The target is a DUF2087 domain-containing protein from Proteinivorax.

Target sequence: MNEIFETTQAQQEKIIKNYFEENEKLKLKQMPAKQKRKAVILKRIAEEFNPDSKYTEKEVNDLIENIYPDYVTIRRYLIEFGFMERTKDGSKYWIKR

Starting nanobody, numbered sequentially along the chain: QVQLVETGGGLVQTGGSLRLSCKASGRLSDLVSIGWFRQAPGKERDFVAKIGLLFGLITYADSVKGRFTISRDNASNMVYLLMNNLKPEDTAVYYCAARTPLAAILKYGTPKVYWGQGTQVTVSS

Predicted complex (target, then binder):
């Protein structure tokens, strides 16, 4: 895990308020460009998965699509930033830890 | 299947402090966040603060930011709301609330919110 993306709680709150709408549904308005902001956005999205469950790729896609239309990008980032893990063949996904 | 019990409410003078506690029990593995809402007489229930259970992400309502602090004891199922510099407009019944993740759609068709019974906070002039 790359620790250069540490943020304070105040920074995290500001990023979440700026990039999400949380009326009745969680919606990501746009993907931030900076890695620090991406990490916070992905943390918030990862919270919407149950850490005790394993998911198929389709289930992950469908859940993310509720939040943001480019679910492929989000799914790849969740793996790359270390919030999720998967089997090599992509048959199962789960929250890391 | 989740029970939430609030404690710590009471009467306090303007400028004073209180700490509310919320104890969660039952199927806690189904929860994604715990937070606080409040309802003043004749008004709708308003968001106050919440904390995510996986990463500790915190959100506050603008009206309480800088005065209230939400925290969680990692060793227990306790969530706290420390309320400083209280004002008469903070008078309300405070409810602990817990939410299931979006993934709960797979089990229940929709996410769920569990509510406590509420605790009265009264701030006198």
């Amino acid at each position: 895990m790359n620790e250069i993306f540490e943020t304070t709680q105040a920074q995290q709150e500001k990023i979440i308020k700026n990039y999400f709408e949380e009326n009745e549904k969680l919606k990501l308005k746009q993907m931030p460009a900076k890695q620090k902001r991406k990490a916070v956005i992905l943390k918030r999205i990862a919270e919407e998965f149950n850490p005790d469950s394993k998911y198929t790729e389709k289930e992950v896609n469908d859940l993310i699509e509720n939040i943001y239309p480019d679910y492929v990008t989000i799914r790849r980032y969740l793996i790359e930033f270390g919030f999720m893990e998967r089997t090599k063949d992509g048959s199962k996904y789960w929250i890391k830890r | 299947q989740v029970q939430l019990v609030e404690t710590g409410g009471g009467l306090v003078q303007t400028g004073g402090s209180l700490r509310l506690s919320c104890k969660a029990s039952g199927r806690l593995s189904d929860l994604v966040s715990i937070g606080w809402f409040r309802q003043a007489p004749g008004k709708e229930r308003d968001f106050v603060a919440k904390i995510g259970l996986l990463f500790g992400l915190i959100t506050y309502a603008d009206s309480v930011k800088g005065r209230f602090t939400i925290s969680r004891d990692n060793a227990s199922n306790m969530v706290y709301l420390l309320m400083n510099n209280l004002k008469p407009e903070d008078t309300a019944v405070y409810y602990c609330a817990a939410r299931t993740p979006l993934a709960a759609i797979l089990k229940y068709g929709t996410p769920k919110v569990y509510w406590g019974q509420g605790t009265q906070v009264t701030v006198s002039s």

None of these binders has been made or assayed, so every structure and outcome here is a computed prediction.

## Step 1: S29E

The starting nanobody is the first baseline. Its S29, in CDR1, grazes the target's N50 and D52. What does S29E do?

Prediction: The swap is predicted to be neutral, and the baseline stays. Glutamate only brushes the same two residues, probably too lightly for its charge to matter. Elsewhere, binder T59 gains contact with target K17.

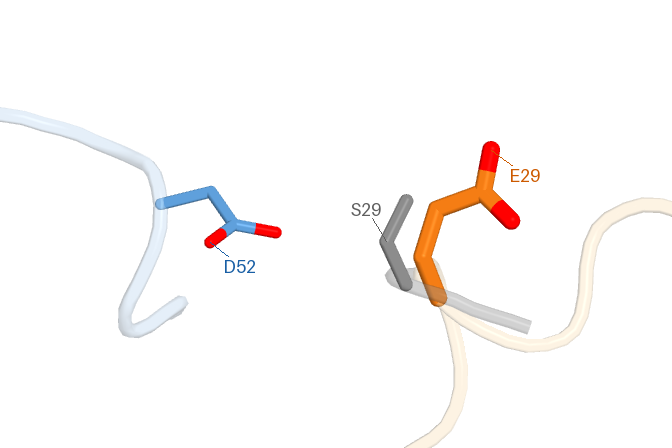
S29E beside target D52, with the old side chain gray, the new one orange and the target blue. Throughout, dashed lines are the polar contacts of just the one model drawn; the text goes by what most predictions agree on, which may be fewer bonds.

## Step 2: Y108K

The binder's Y108, in CDR3, has no lasting contact with the target. How does Y108K fare?

Prediction: The design is predicted to bind better and becomes the baseline. Lysine makes no lasting contact either. Binder I105 replaces L102 against target N66, and binder F55 loses its packing with target E47. These shifts do not clearly explain the gain.

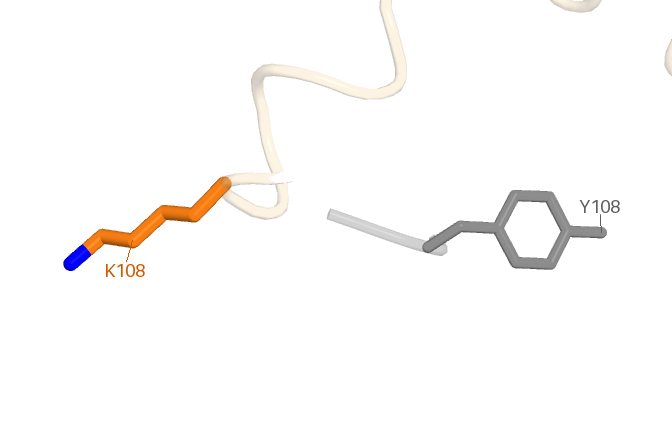
Y108K, with the old binder laid onto the new pose and no target residue near enough to draw.

## Step 3: F55V

In CDR2, the binder's F55 rests against target K43, A46 and F83. What follows from F55V?

Prediction: The modelled interaction gets much weaker, so F55 stays. The variant cannot be placed reliably on the target, leaving its contacts unknown. Valine is hydrophobic too, but probably too short to cover the surface that the aromatic ring reaches.

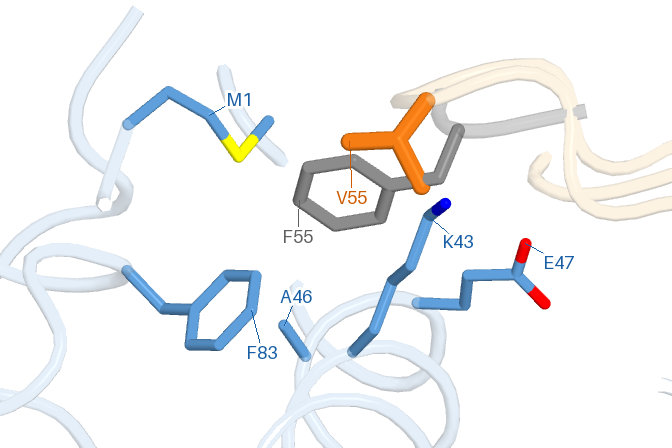
F55V with target M1, K43, A46, E47 and F83.

## Step 4: L57N

The binder's L57, also in CDR2, nestles among target helix residues Q12, I16, K43, R44 and E47. What is the effect of L57N?

Prediction: This design is predicted to bind far worse and is dropped. No dependable arrangement of the complex emerges. Asparagine is close to leucine in size, but its polar amide likely suits neither I16 nor the hydrocarbon stems of the surrounding target side chains.

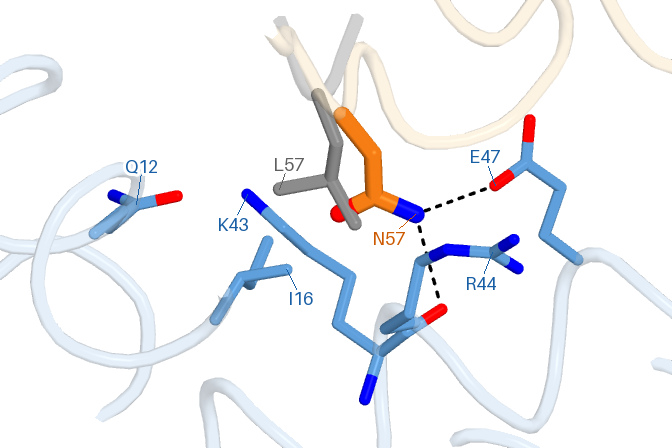
L57N with target Q12, I16, K43, R44 and E47.

## Step 5: D30E

The binder's D30, in CDR1, lightly touches target N50. Does lengthening the acid with D30E matter?

Prediction: Modelled binding is about the same, and D30 remains. Glutamate finds no consistent partner, which suggests that the original touch contributes little.

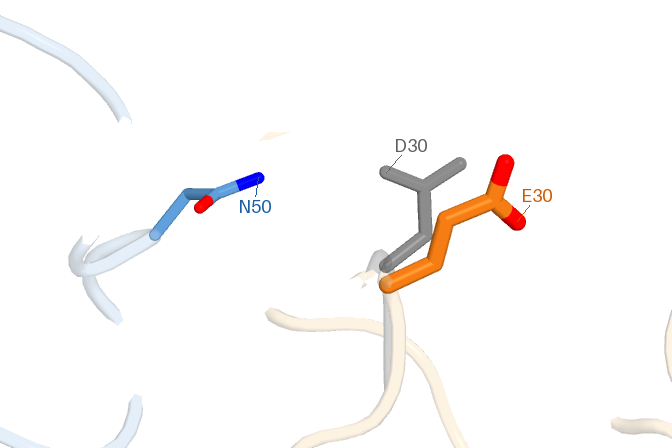
D30E near target N50.

## Step 6: I58M

The binder's I58, in CDR2, lies against target Q9. How does I58M compare with the baseline?

Prediction: The swap is expected to be neutral and is not kept. Methionine still packs against Q9, and its backbone forms a hydrogen bond to it. Binder F55 regains target E47, while binder I105 leaves target N66. Either hydrophobic side chain seems adequate here.

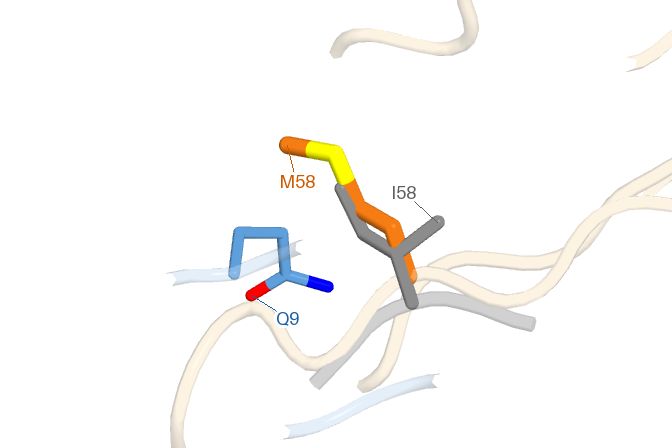
I58M beside target Q9.

## Step 7: L106V

In CDR3, the binder's L106 leans on target Y55 and E59. What happens with the shorter side chain of L106V?

Prediction: The modelled interaction holds steady, as does the baseline. Valine keeps both partners and adds target D62 and L63. Binder K107 meets target Y55 and hydrogen-bonds to the backbone of target K54. Binder F55 again picks up target E47 as binder I105 loses target N66. More contacts need not mean stronger predicted binding.

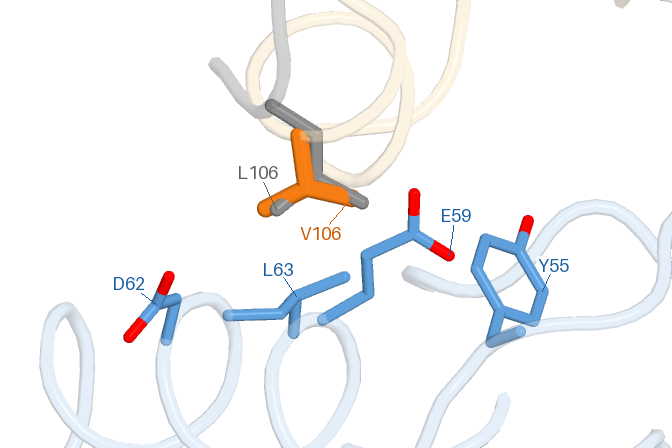
L106V with target Y55, E59, D62 and L63.

## Step 8: L57R

The binder's L57 sits among target Q12, I16, K43, R44 and E47. What does a positive charge, introduced by L57R, do there?

Prediction: The swap is predicted to be strongly deleterious, so leucine stays. Arginine touches target I16 and forms a salt bridge with E47, but lies close to the like charge of R44. Target K17 loses its bonds to binder Y60 and D62, among other shifts. Taken with L57N, this suggests that the site favors nonpolar packing despite its charged rim.

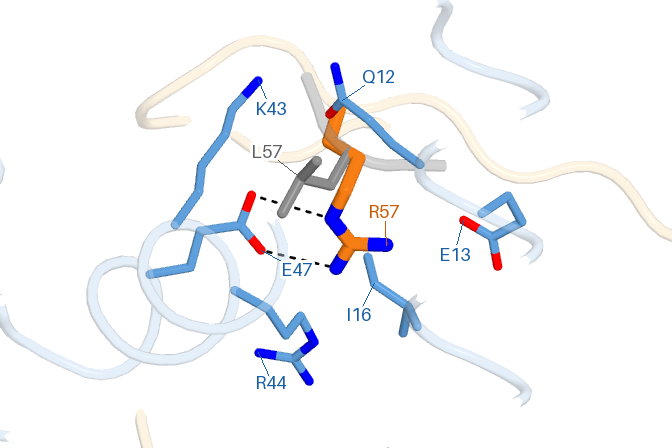
L57R with target Q12, E13, I16, K43, R44 and E47.

## Step 9: V32A

The binder's V32, in CDR1, makes only glancing contact with target E47 and F49. What comes of trimming it with V32A?

Prediction: The modelled interaction gets stronger, and V32A joins Y108K in the baseline. Alanine just grazes target E47. Binder A103 now packs against target F49, while binder I105 loses target N66. The smaller residue may give CDR3 room to settle.

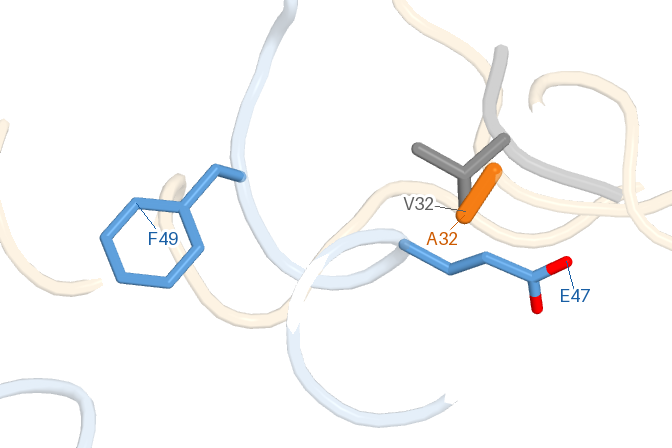
V32A beside target E47 and F49.

## Step 10: V113L

The binder's V113, late in CDR3, has no regular partner on the target. Does V113L change anything?

Prediction: The design is predicted to bind about as well, and V113 stays. Leucine also makes no lasting contact, which probably explains the result, although binder A103 loses its packing with target F49.

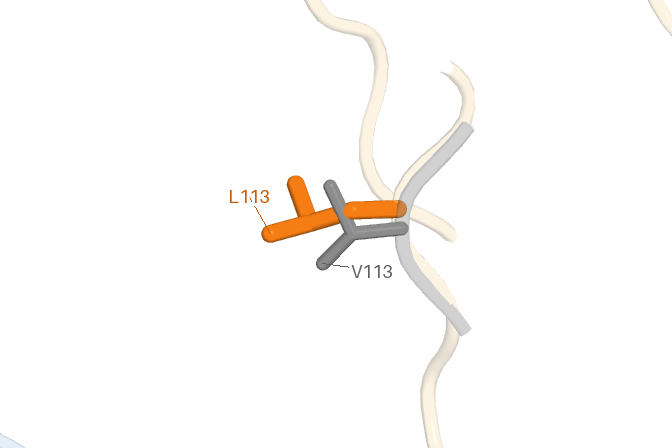
V113L, with no target residue close enough to show.

## Step 11: T110P

The binder's T110, also in CDR3, does not consistently touch the target. How does T110P, which restricts the backbone, fare?

Prediction: The computed effect is neutral, leaving the baseline in place. Proline has no steady partner. Binder I105 gains target L63 and binder F55 loses target A46, so the loop seems to absorb the restriction with small adjustments.

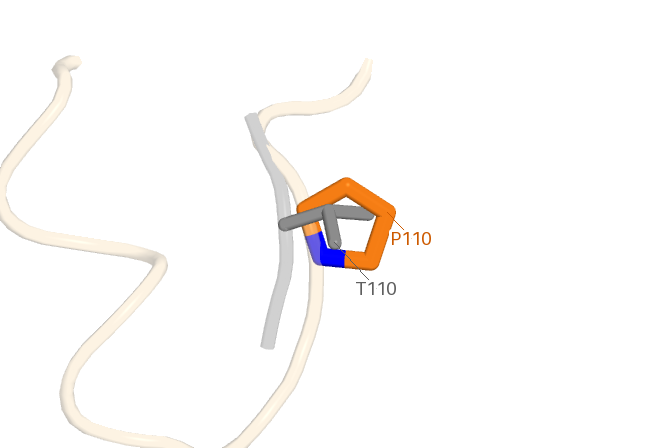
T110P, with no target residue within drawing range.

## Step 12: T110K

What if the same uncontacted binder threonine takes on a positive charge through T110K?

Prediction: Modelled binding is essentially unchanged, so T110 remains. Lysine finds no partner, and binder F55 again loses target A46. With two such different replacements tolerated, this side chain probably matters little.

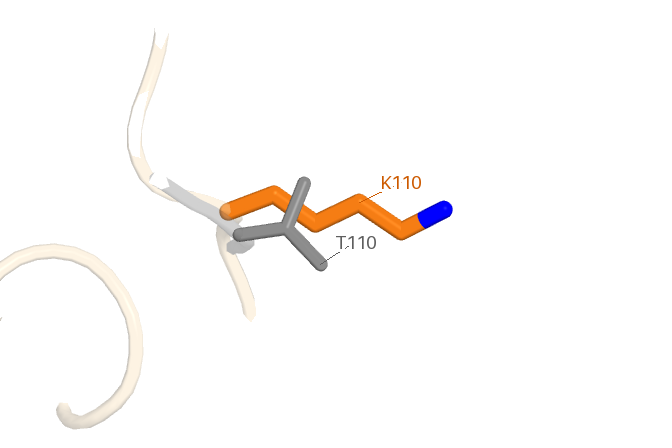
T110K, with no target residue near enough to appear.

## Step 13: P101N+I105Q

In the binder's CDR3, P101 packs against target E48 and F49, while I105 skims target N66. What do two amides, P101N+I105Q, bring?

Prediction: The pair is predicted to be beneficial, and both swaps enter the baseline. N101 keeps only target E48, and Q105 has no lasting contact. Binder R99 gains a salt bridge with target E22, and binder S29 and A32 pack against target D52 and E47, respectively. Binder F55, L57 and A103 lose target A46, E47 and Y55, in that order. The binder may be seating itself differently, but neither swap can be credited alone.

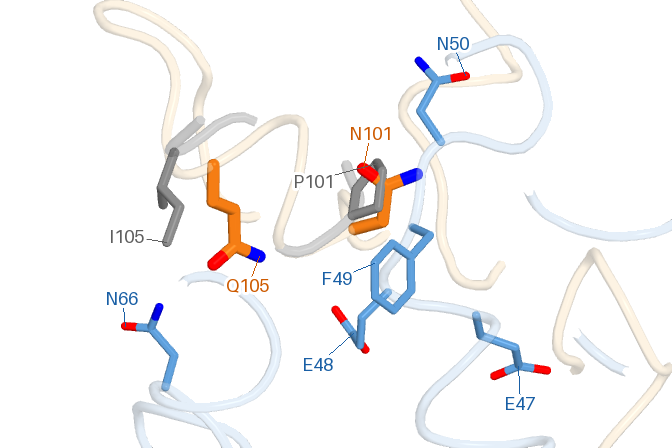
P101N+I105Q with target E47, E48, F49, N50 and N66.

## Step 14: L106I

The binder's L106 now only brushes target N66. What is the result of moving its branch point with L106I?

Prediction: The modelled interaction is about as strong, and leucine is retained. Isoleucine makes no persistent contact, and binder L102 loses target N66. As with valine earlier, the exact shape of this aliphatic side chain appears unimportant.

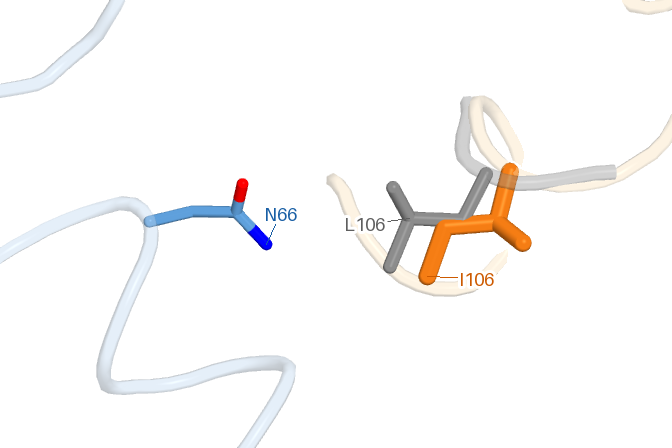
L106I near target N66.

## Step 15: D30E+I58F

The binder's D30 grazes target N50, while its I58 packs against target Q9 and hydrogen-bonds to it through the backbone. How does D30E+I58F compare?

Prediction: Together the swaps are predicted to be neutral, and neither is kept. E30 still grazes N50, and F58 rests on Q9 without the hydrogen bond. Binder L106 gains target L63. This agrees with the tolerance seen earlier at both positions.

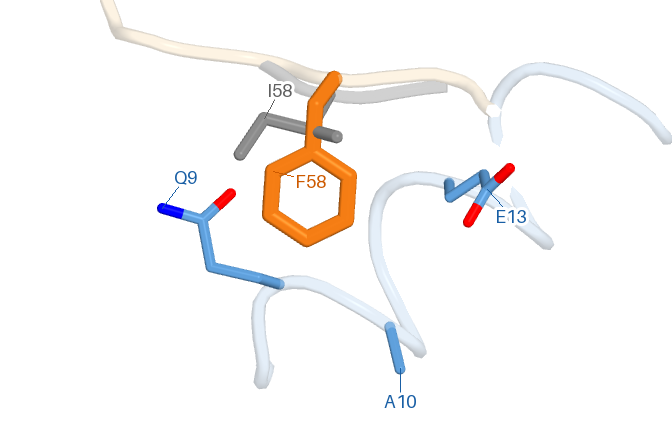
I58F with target Q9, A10 and E13.

## Step 16: G52N+A103L

The binder's G52, in CDR2, scarcely meets target E47. Its A103, in CDR3, packs against target F49 and shares a backbone hydrogen bond with target E48. What does enlarging both through G52N+A103L do?

Prediction: The design is predicted to bind far worse, and the baseline stands. N52 packs against target E47, which gains hydrogen bonds from the backbone of binder L54 and F55 but loses binder A32. L103 touches target Y55 and gives up both of alanine's contacts. Added bulk may disrupt the backbone pairing, though either swap could be responsible.

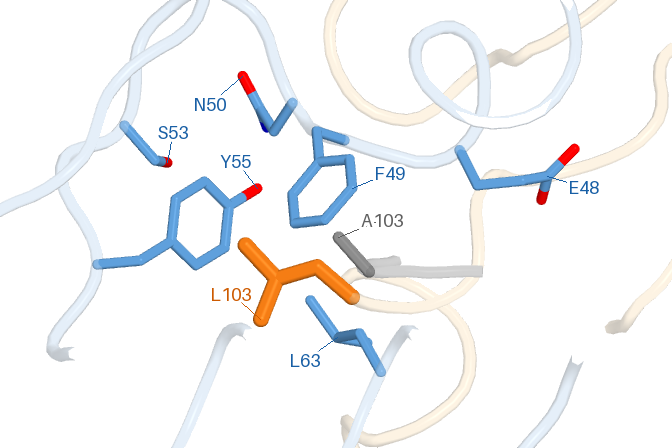
A103L with target E48, F49, N50, S53, Y55 and L63.

## What the target wants

The best design carries V32A+P101N+I105Q+Y108K and is predicted to bind far better than the start, with a confidently modelled interface.

Final sequence: QVQLVETGGGLVQTGGSLRLSCKASGRLSDLASIGWFRQAPGKERDFVAKIGLLFGLITYADSVKGRFTISRDNASNMVYLLMNNLKPEDTAVYYCAARTNLAAQLKKGTPKVYWGQGTQVTVSS

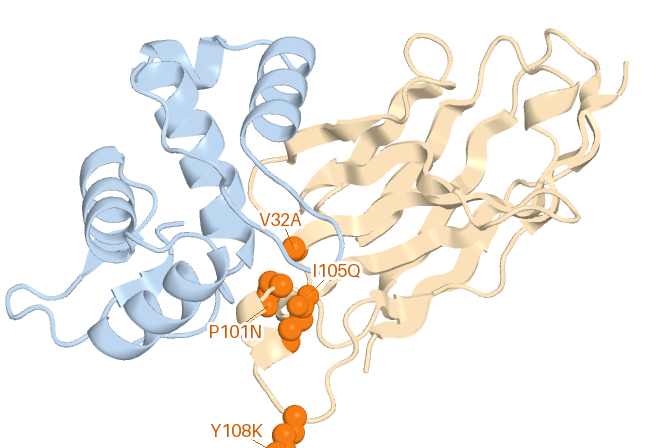
The final complex, with the target pale blue, the binder pale orange and the side chains that differ from the start as orange spheres.

The predictions favor two hydrophobic anchors in the binder's CDR2: a large ring at position 55, against target K43 and F83, and a nonpolar leucine at 57, among target Q12, I16, K43 and R44. In CDR3, binder L102 and A103 pair their backbones with target E48, while L102 packs against target L63, N66 and I67.

Polar contacts surround this core. Binder K50 and R99 form salt bridges with target E22, and binder D62, K65 and K112 do so with target K17, E13 and E24, respectively. These binder positions, like L102, are never swapped, so their value is inferred from the structure alone.

The predicted gains come from outside the anchors: a small alanine at binder position 32, the polar pair N101 and Q105, and lysine at 108, whose benefit remains unexplained. Binder positions 29, 30, 58, 106, 110 and 113 tolerate the swaps tried without benefit. The predictions disfavor shrinking F55 to valine, placing a polar or charged residue at 57, and enlarging G52 and A103 together.